The starting design is a 68-residue minibinder that lays two helices and their connecting loop against the ADP-ribose pyrophosphatase YjhB, a NUDIX family enzyme from Curtobacterium. All structures here are predicted, and every verdict on binding is computed from them rather than measured.

Target sequence: MRVRSAAVVIRDESLLVIDRLKDGRNYWVLPGGGVEEGESLREACRRELREETGLEAIIGDLLDVPVDSGAPAAYFAAQVRPGPLVLGGPEIERASELNQYEPRWVEVALLTQIPLVPEAARQAVQLVLKARR

Starting binder sequence: QPPPEGESPEERKKLLKRLTKIILKNAKDFKSKEQLKKFIRAVFKAAGLDDELDDFLAALDEFLDADQ

A model of the two together, with the target as the first chain:
Amino acid sequence: MRVRSAAVVIRDESLLVIDRLKDGRNYWVLPGGGVEEGESLREACRRELREETGLEAIIGDLLDVPVDSGAPAAYFAAQVRPGPLVLGGPEIERASELNQYEPRWVEVALLTQIPLVPEAARQAVQLVLKARR
Amino acid sequence: QPPPEGESPEERKKLLKRLTKIILKNAKDFKSKEQLKKFIRAVFKAAGLDDELDDFLAALDEFLDADQ
Repeated sequence: MRVRSAAVVIRDESLLVIDRLKDGRNYWVLPGGGVEEGESLREACRRELREETGLEAIIGDLLDVPVDSGAPAAYFAAQVRPGPLVLGGPEIERASELNQYEPRWVEVALLTQIPLVPEAARQAVQLVLKARR
Repeated sequence: QPPPEGESPEERKKLLKRLTKIILKNAKDFKSKEQLKKFIRAVFKAAGLDDELDDFLAALDEFLDADQ
């Protein structure tokens, strides 16, 4: 069992996601990953965001969303500096024909049409969008 | 016939210790005790540690009140 830390990053009406293809299934997740020994949840979030997207982040508030006991995760609002999306070394090493990662910016207007999982991630995005309004 | 995750006494102790470290290291990031406790309940349920939950929350309350 692992605890994940993940980030909601919204810039210019777009959400930062990771487009996954795993075992023939396509789905999107927020950037993030498992907390490592000695890390805070914030430190894990920042590290995973850099590894998965190449972006440096300022990690903001912990979002108050339900925690899924099937996949426990903390969700943070985060901001990034503009820059190209680059998949980092650990994610390149994990990529294979059956396990692919691609960082993307996707329009928030399409949120209900995208395969973002898990439900807590979608709720975290909705909280950030509501706070922006 | 390996046991399910978290059922052996040794595995349960190791998992509880790991989760305790994560919770204590990050307690200040939660906006309220109630938010922190929601996180703990879900994590303990995910870990199969429901029987440890009440004692953990009681100890945490004493710790947080002393640290206040």

On the binder's first helix, Leu19 touches target Met1, Asn26 hydrogen bonds to the backbone of target Leu41, and Asp29 forms a salt bridge with target Arg42. In the loop, Phe30 rests on target Leu62 and Lys31 pairs with target Asp61. The second helix sets Gln35 against target Asp64, while Phe39, Ala42, Val43, Lys45 and Ala46 cover target Met1, Val3, Val67, Ser69 and Pro72. Each trial alters the parent sequence, meaning the best binder design so far.

Trial 1 grafts Glu5 to Arg and Lys25 to Pro onto the starting design, loosening its predicted grip. Position 5 has no stable contact either way, but proline gives up the lysine's packing against target Gly38, Glu39 and Ser40. Proline also disrupts helical hydrogen bonding, making it the likelier culprit, though the changes are not tested separately. Neither is kept.

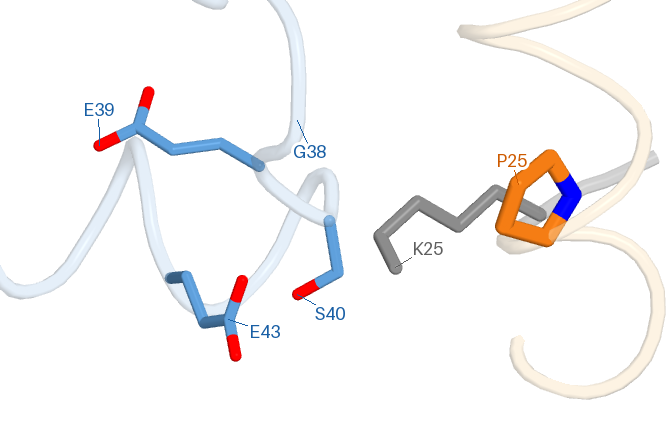
Lys25 to Pro beside target Gly38, Glu39, Ser40 and Glu43, with the old side chain gray, the new one orange and target residues blue. Dashes in these pictures mark polar contacts in a single prediction; only those that persist from model to model count as bonds in the text.

Were the binder to take on Pro3 to Ala, as in trial 2, predicted binding would hardly change. Neither residue at this loop position engages the target steadily, and proline stays.

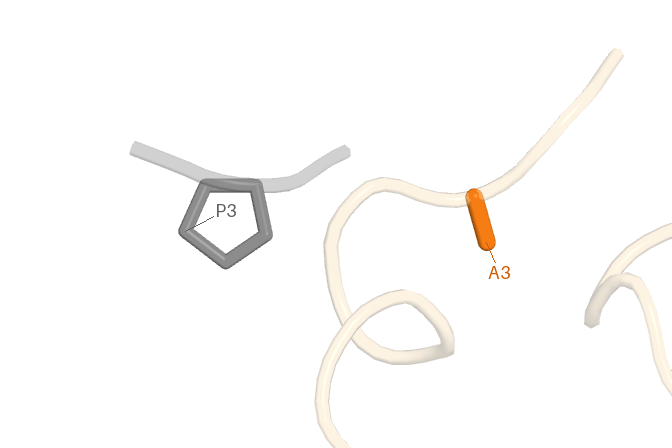
Pro3 to Ala, with the old binder laid onto the new pose and no target residue close enough to draw.

In trial 3, Lys38 to Arg makes a better predicted binder than the parent sequence. The lysine, on the second helix, has no lasting partner, whereas arginine forms a salt bridge with target Asp64. Both are positive, so the gain probably comes from arginine's longer reach and its flat guanidinium group, which suits a carboxylate. Arg38 is carried forward.

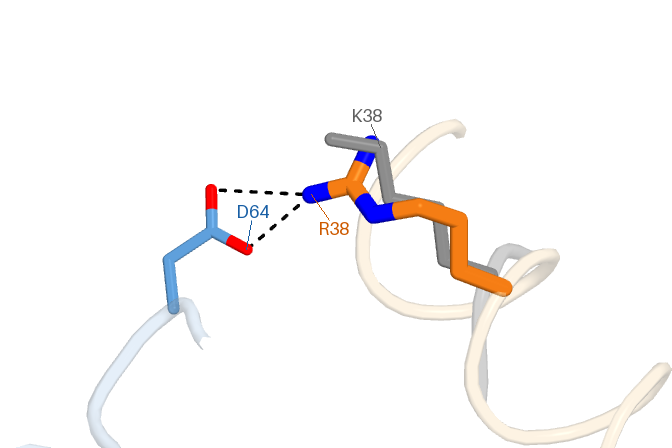
Lys38 to Arg beside target Asp64.

Trial 4 introduces Ala42 to Ile and Val43 to Tyr, greatly loosening the modelled grip. Ile42 keeps target Val67 but loses Ser69. Tyr43 retains target Val3 and Pro72, adds Met1, and hydrogen bonds to the target backbone at Pro72 and Ala73. However, binder Phe39 loses target Val3 and Val67, and binder Lys45 loses target Ser69. The branched isoleucine, the long rigid tyrosine or both may unseat the second helix. The pair is discarded.

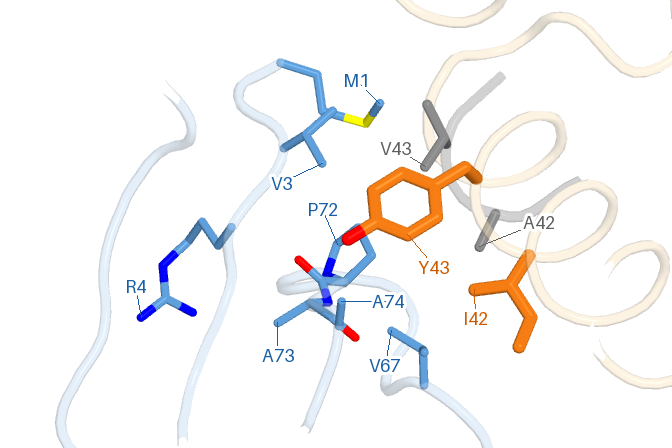
Ala42 to Ile and Val43 to Tyr among target Met1, Val3, Val67, Pro72 and Ala73.

With Lys25 to Arg, trial 5, the expected result is essentially no change in binding. This first-helix position keeps its contact with target Ser40 and trades Glu39 for Gly38. Either long, positive side chain seems able to lie along this target loop, and lysine remains.

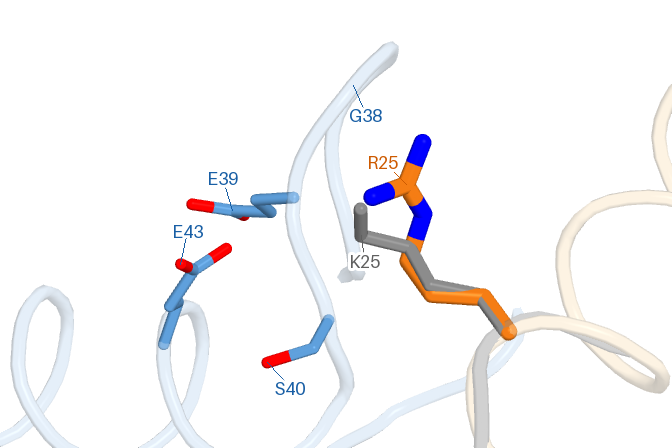
Lys25 to Arg near target Gly38, Glu39, Ser40 and Glu43.

Relative to the parent sequence, Lys45 to Arg with Ala47 to Asn makes a poorer predicted binder in trial 6. Ala47 only grazes target Met1, while asparagine lies against target Arg2 and hydrogen bonds to its backbone. Arg45, though, loses the lysine's contact with target Ser69, and binder Lys31 and Ala46 part from target Asp61 and Met1, respectively. The contacts do not reveal which change is responsible, and both are dropped.

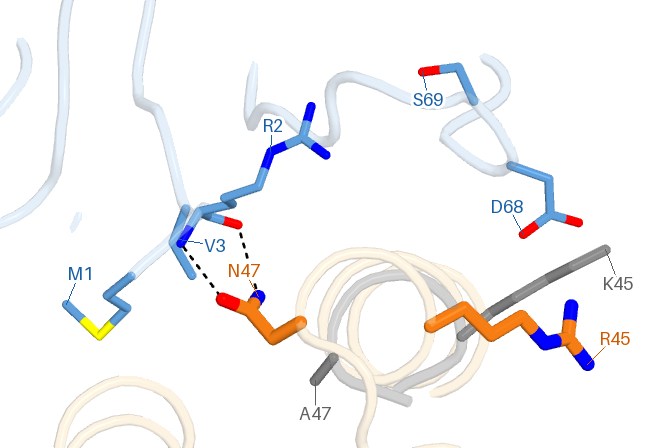
Lys45 to Arg and Ala47 to Asn near target Met1, Arg2, Val3, Asp68 and Ser69.

Grafting Ala46 to Arg onto the parent sequence in trial 7 leaves its computed grip about the same. Arginine keeps alanine's contacts with target Met1, Ser69 and Pro72 and adds a hydrogen bond to the backbone of target Gly70, while binder Leu19 loses target Met1. That loss, or the cost of ordering a flexible side chain, may cancel the gain. Alanine stays.

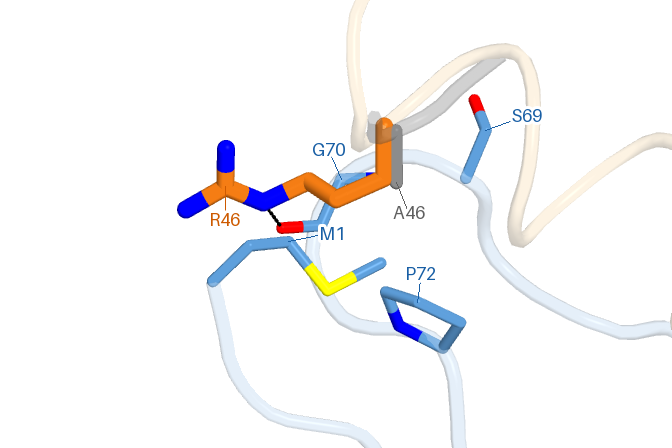
Ala46 to Arg beside target Met1, Ser69, Gly70 and Pro72.

When the binder takes on Gln35 to Met and Val43 to His in trial 8, predicted binding improves. Gln35 touches target Asp64 and hydrogen bonds to the backbone of target Leu63. Methionine gives up that bond but lies along target Leu62, Leu63 and Asp64, a stretch that plausibly suits a flexible, nonpolar side chain. His43 keeps valine's partners, target Val3 and Pro72. Nearby, binder Phe39 shifts from target Val3 and Val67 to Leu41 and Ala74, and binder Ile22 picks up target Val3. Neither change can be credited alone, and both enter the parent sequence.

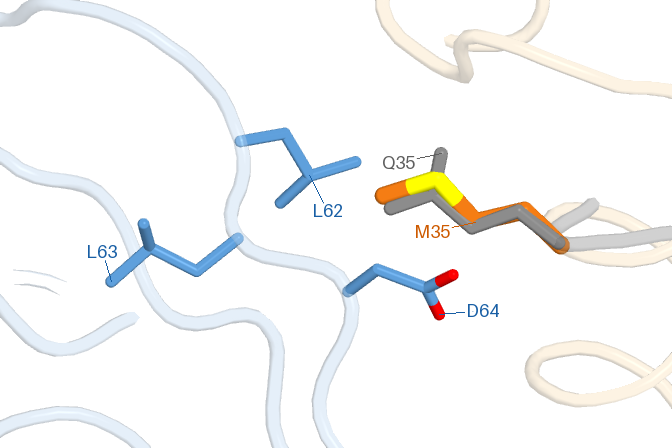
Gln35 to Met beside target Leu62, Leu63 and Asp64.

Against this new parent sequence, His43 to Met gives a roughly equivalent predicted binder in trial 9. Methionine holds target Val3 but not Pro72. Binder Ile22 loses target Val3, while the second helix regains contacts with target Met1, Val67 and Ser69. These exchanges appear to balance, suggesting that histidine's ring is not essential. His43 is retained.

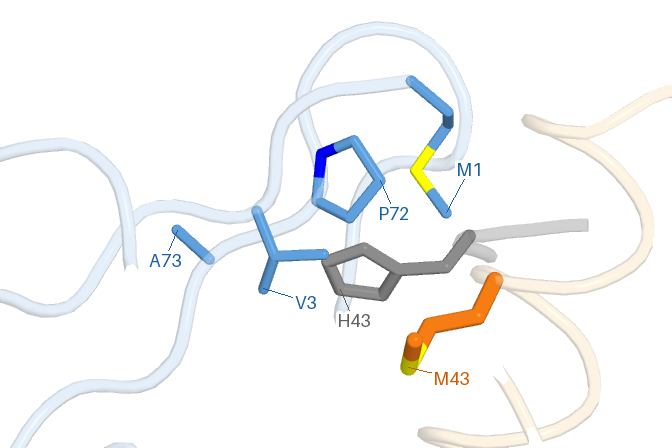
His43 to Met among target Met1, Val3, Pro72 and Ala73.

Trial 10 grafts on Ala42 to Arg, and the modelled grip is little changed. Alanine sits against target Val67, whereas arginine forms a salt bridge with target Asp68 and hydrogen bonds to the target backbone at Val65 and Pro66. Polar groups must shed water to pair up, which may explain why the new bonds bring no clear benefit. The change is not adopted.

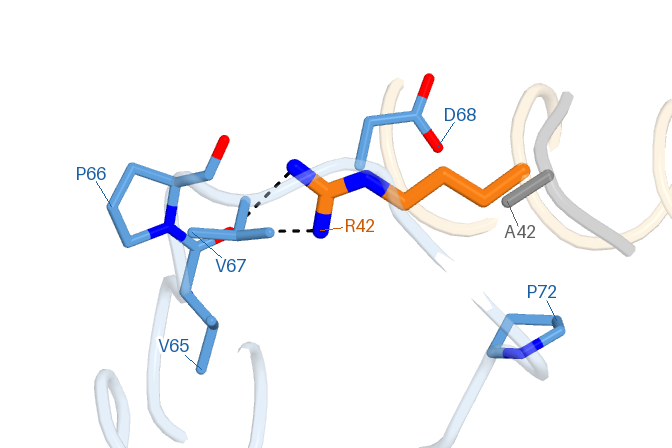
Binder Ala42 to Arg near target Val65, Pro66, Val67, Asp68 and Pro72.

Were the binder to adopt Phe30 to Ile and Phe39 to Met, as in trial 11, the result would be a large predicted loss of binding. In the parent sequence, Phe30 rests on target Leu62 and Phe39 on target Leu41 and Ala74. The variant cannot be placed reliably, so its contacts are unknown. Both replacements are hydrophobic, suggesting that the broad aromatic shape matters at one or both sites. The phenylalanines stay.

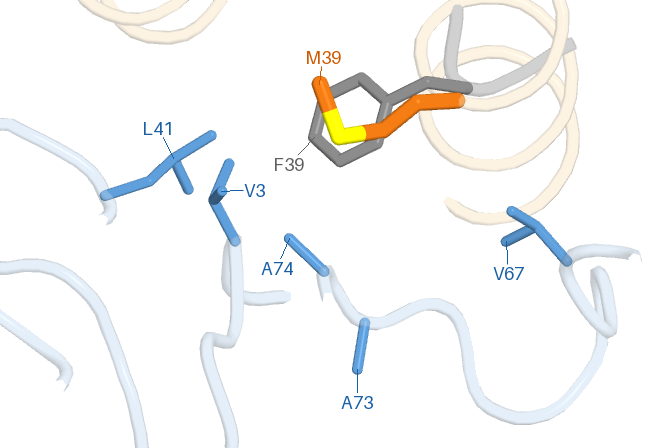
Phe39 to Met with target Val3, Leu41, Val67, Ala73 and Ala74.

In trial 12, Asp29 to Lys with Arg38 to His makes a far poorer predicted binder, with no dependable position on the target. The original residues form salt bridges with target Arg42 and Asp64, respectively. Lysine would face a like charge, and histidine is shorter than arginine and mostly neutral. Both bridges are probably lost, although their separate costs are unknown, and the pair is rejected.

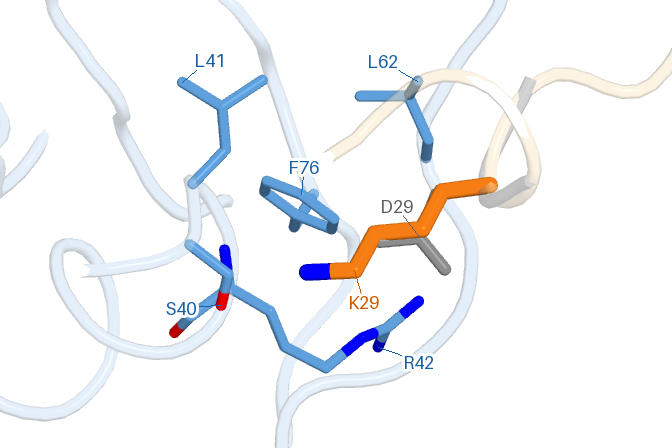
Asp29 to Lys, with the variant laid onto the earlier design's pose, near target Leu41, Arg42, Leu62 and Phe76.

Adding Lys21 to Gly and Lys31 to Arg in trial 13 leaves the predicted grip much as it is. Lys21, on the first helix, pairs with target Glu37, and Lys31 with target Asp61, but neither replacement holds a partner. These salt bridges appear to contribute little, perhaps because water competes for the charges. The parent sequence stands.

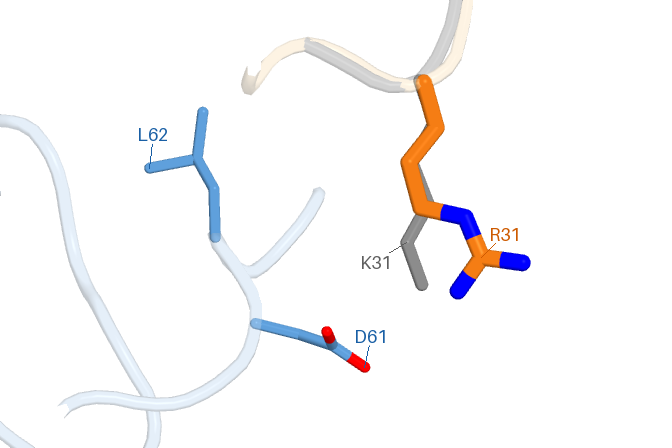
Lys31 to Arg near target Asp61 and Leu62.

Trial 14 combines Asp29 to His with Met35 to Thr, and the result is a large loss of computed binding. No trustworthy arrangement of the complex emerges. Histidine removes the negative charge facing target Arg42, and the short, branched threonine is unlikely to span target Leu62 through Asp64 as methionine does. Either could account for the decline, and neither is kept.

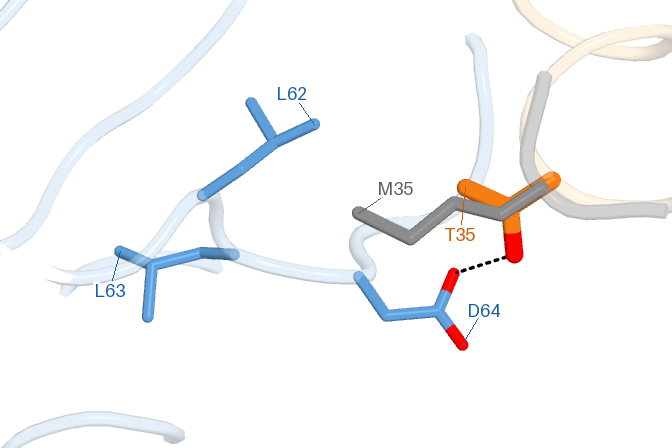
Met35 to Thr with target Leu62, Leu63 and Asp64.

Relative to the parent sequence, Ile22 to Leu with Phe30 to Ile gives a much poorer predicted binder in trial 15, and its placement is uncertain. Ile22 ordinarily fits against target Val3, Val35 and Leu41, where leucine's different branching may sit badly. Phe30 to Ile also appears in trial 11, which casts suspicion on removing the ring from target Leu62, but neither trial isolates it. Both changes are set aside.

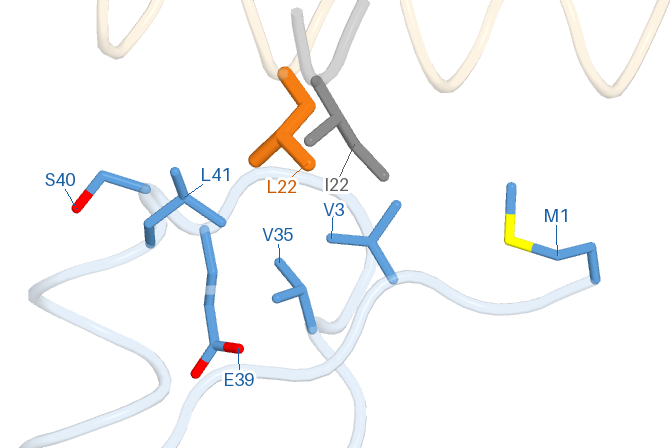
Ile22 to Leu among target Met1, Val3, Val35 and Leu41.

Grafting Asn26 to Ser onto the parent sequence in trial 16 improves its predicted grip. Serine keeps both the packing and the backbone hydrogen bond with target Leu41, while giving up target Ser40. Binder Lys25 now reaches target Gly38, and binder Phe30 reaches target Leu41. The smaller side chain may let the first helix and loop settle closer without sacrificing the bond. Ser26 is carried forward.

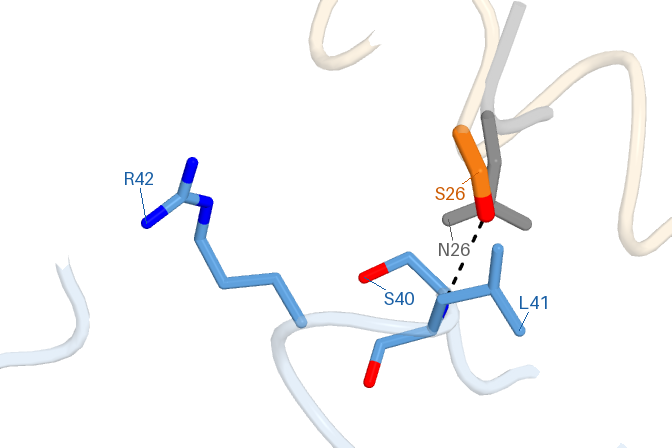
Asn26 to Ser beside target Ser40, Leu41 and Arg42.

Were the binder to take on Lys31 to Ser, as in trial 17, expected binding would stay about level. Serine loses the lysine's packing and salt bridge with target Asp61 and finds no substitute. This single change supports the inference from trial 13 that the bridge is dispensable. With nothing gained, Lys31 remains.

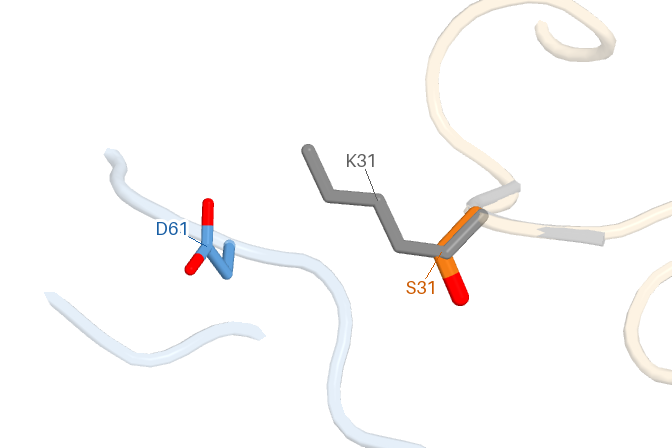
Lys31 to Ser near target Asp61.

In trial 18, Ala46 to Met makes a predicted binder comparable to the parent sequence. Alanine here touches target Pro72, and methionine adds target Met1. As with arginine at this position, the longer reach brings no evident advantage, so alanine is kept.

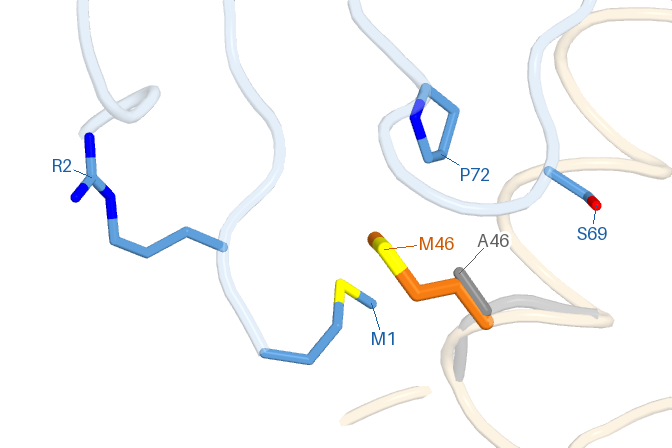
Ala46 to Met near target Met1, Arg2, Ser69 and Pro72.

Trial 19 introduces Leu19 to Phe, leaving the modelled grip essentially unchanged. The ring keeps leucine's contact with target Met1 and extends to target Val3. Among other shifts, binder Arg18 gains a hydrogen bond to the backbone of target Val35, while binder Met35 loses target Leu63. The contacts do not explain the lack of gain, and Leu19 stays.

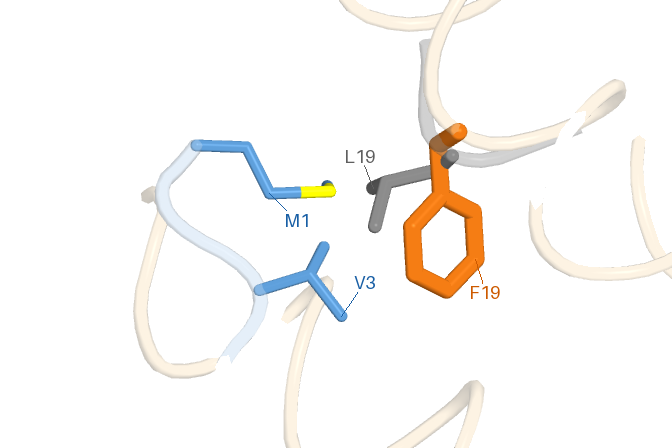
Leu19 to Phe beside target Met1 and Val3.

The best design overall comes from trial 16 and carries Asn26 to Ser, Gln35 to Met, Lys38 to Arg and Val43 to His. It is predicted to bind far better than the starting design, and its interface is modelled with confidence.

Final binder sequence: QPPPEGESPEERKKLLKRLTKIILKSAKDFKSKEMLKRFIRAHFKAAGLDDELDDFLAALDEFLDADQ

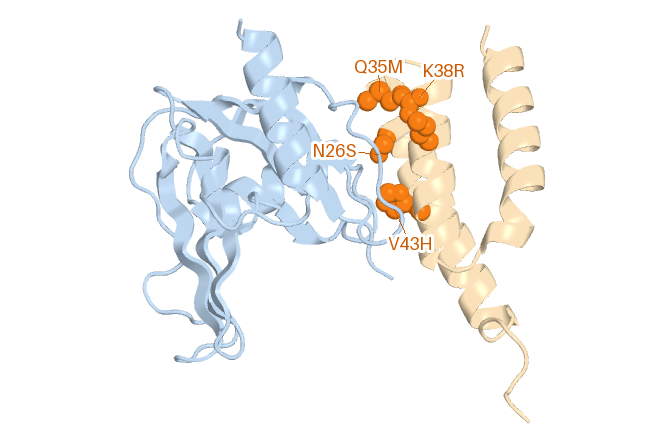
The whole final complex, with the target pale blue, the binder pale orange and the side chains that differ from the start as orange spheres.

Against this target, the predictions favor a hydrophobic center built around target Leu41. Binder Ile22, Phe30 and Phe39 all meet that residue, and between them cover target Val3, Val35, Leu62 and Ala74. Beside them, the preferred residue at binder position 26 is a small serine that hydrogen bonds to the target backbone. Two charge pairs flank this center, binder Arg38 with target Asp64 and binder Asp29 with target Arg42. A flexible, nonpolar Met35 is favored together with His43, where methionine serves about equally well. The evidence is cleanest for Ser26 and Arg38, each introduced alone, while the case for Ile22, Asp29, Phe30, Met35 and Phe39 rests on paired changes.

The predictions show little preference for the salt bridges at binder positions 21 and 31, or for larger side chains at 19, 42 and 46. With the same caution about paired changes, they argue against proline in the first helix, isoleucine at 42 with tyrosine at 43, and arginine at 45 with asparagine at 47. Above all, they favor keeping the binder's two central aromatic rings and the negative charge that faces target Arg42.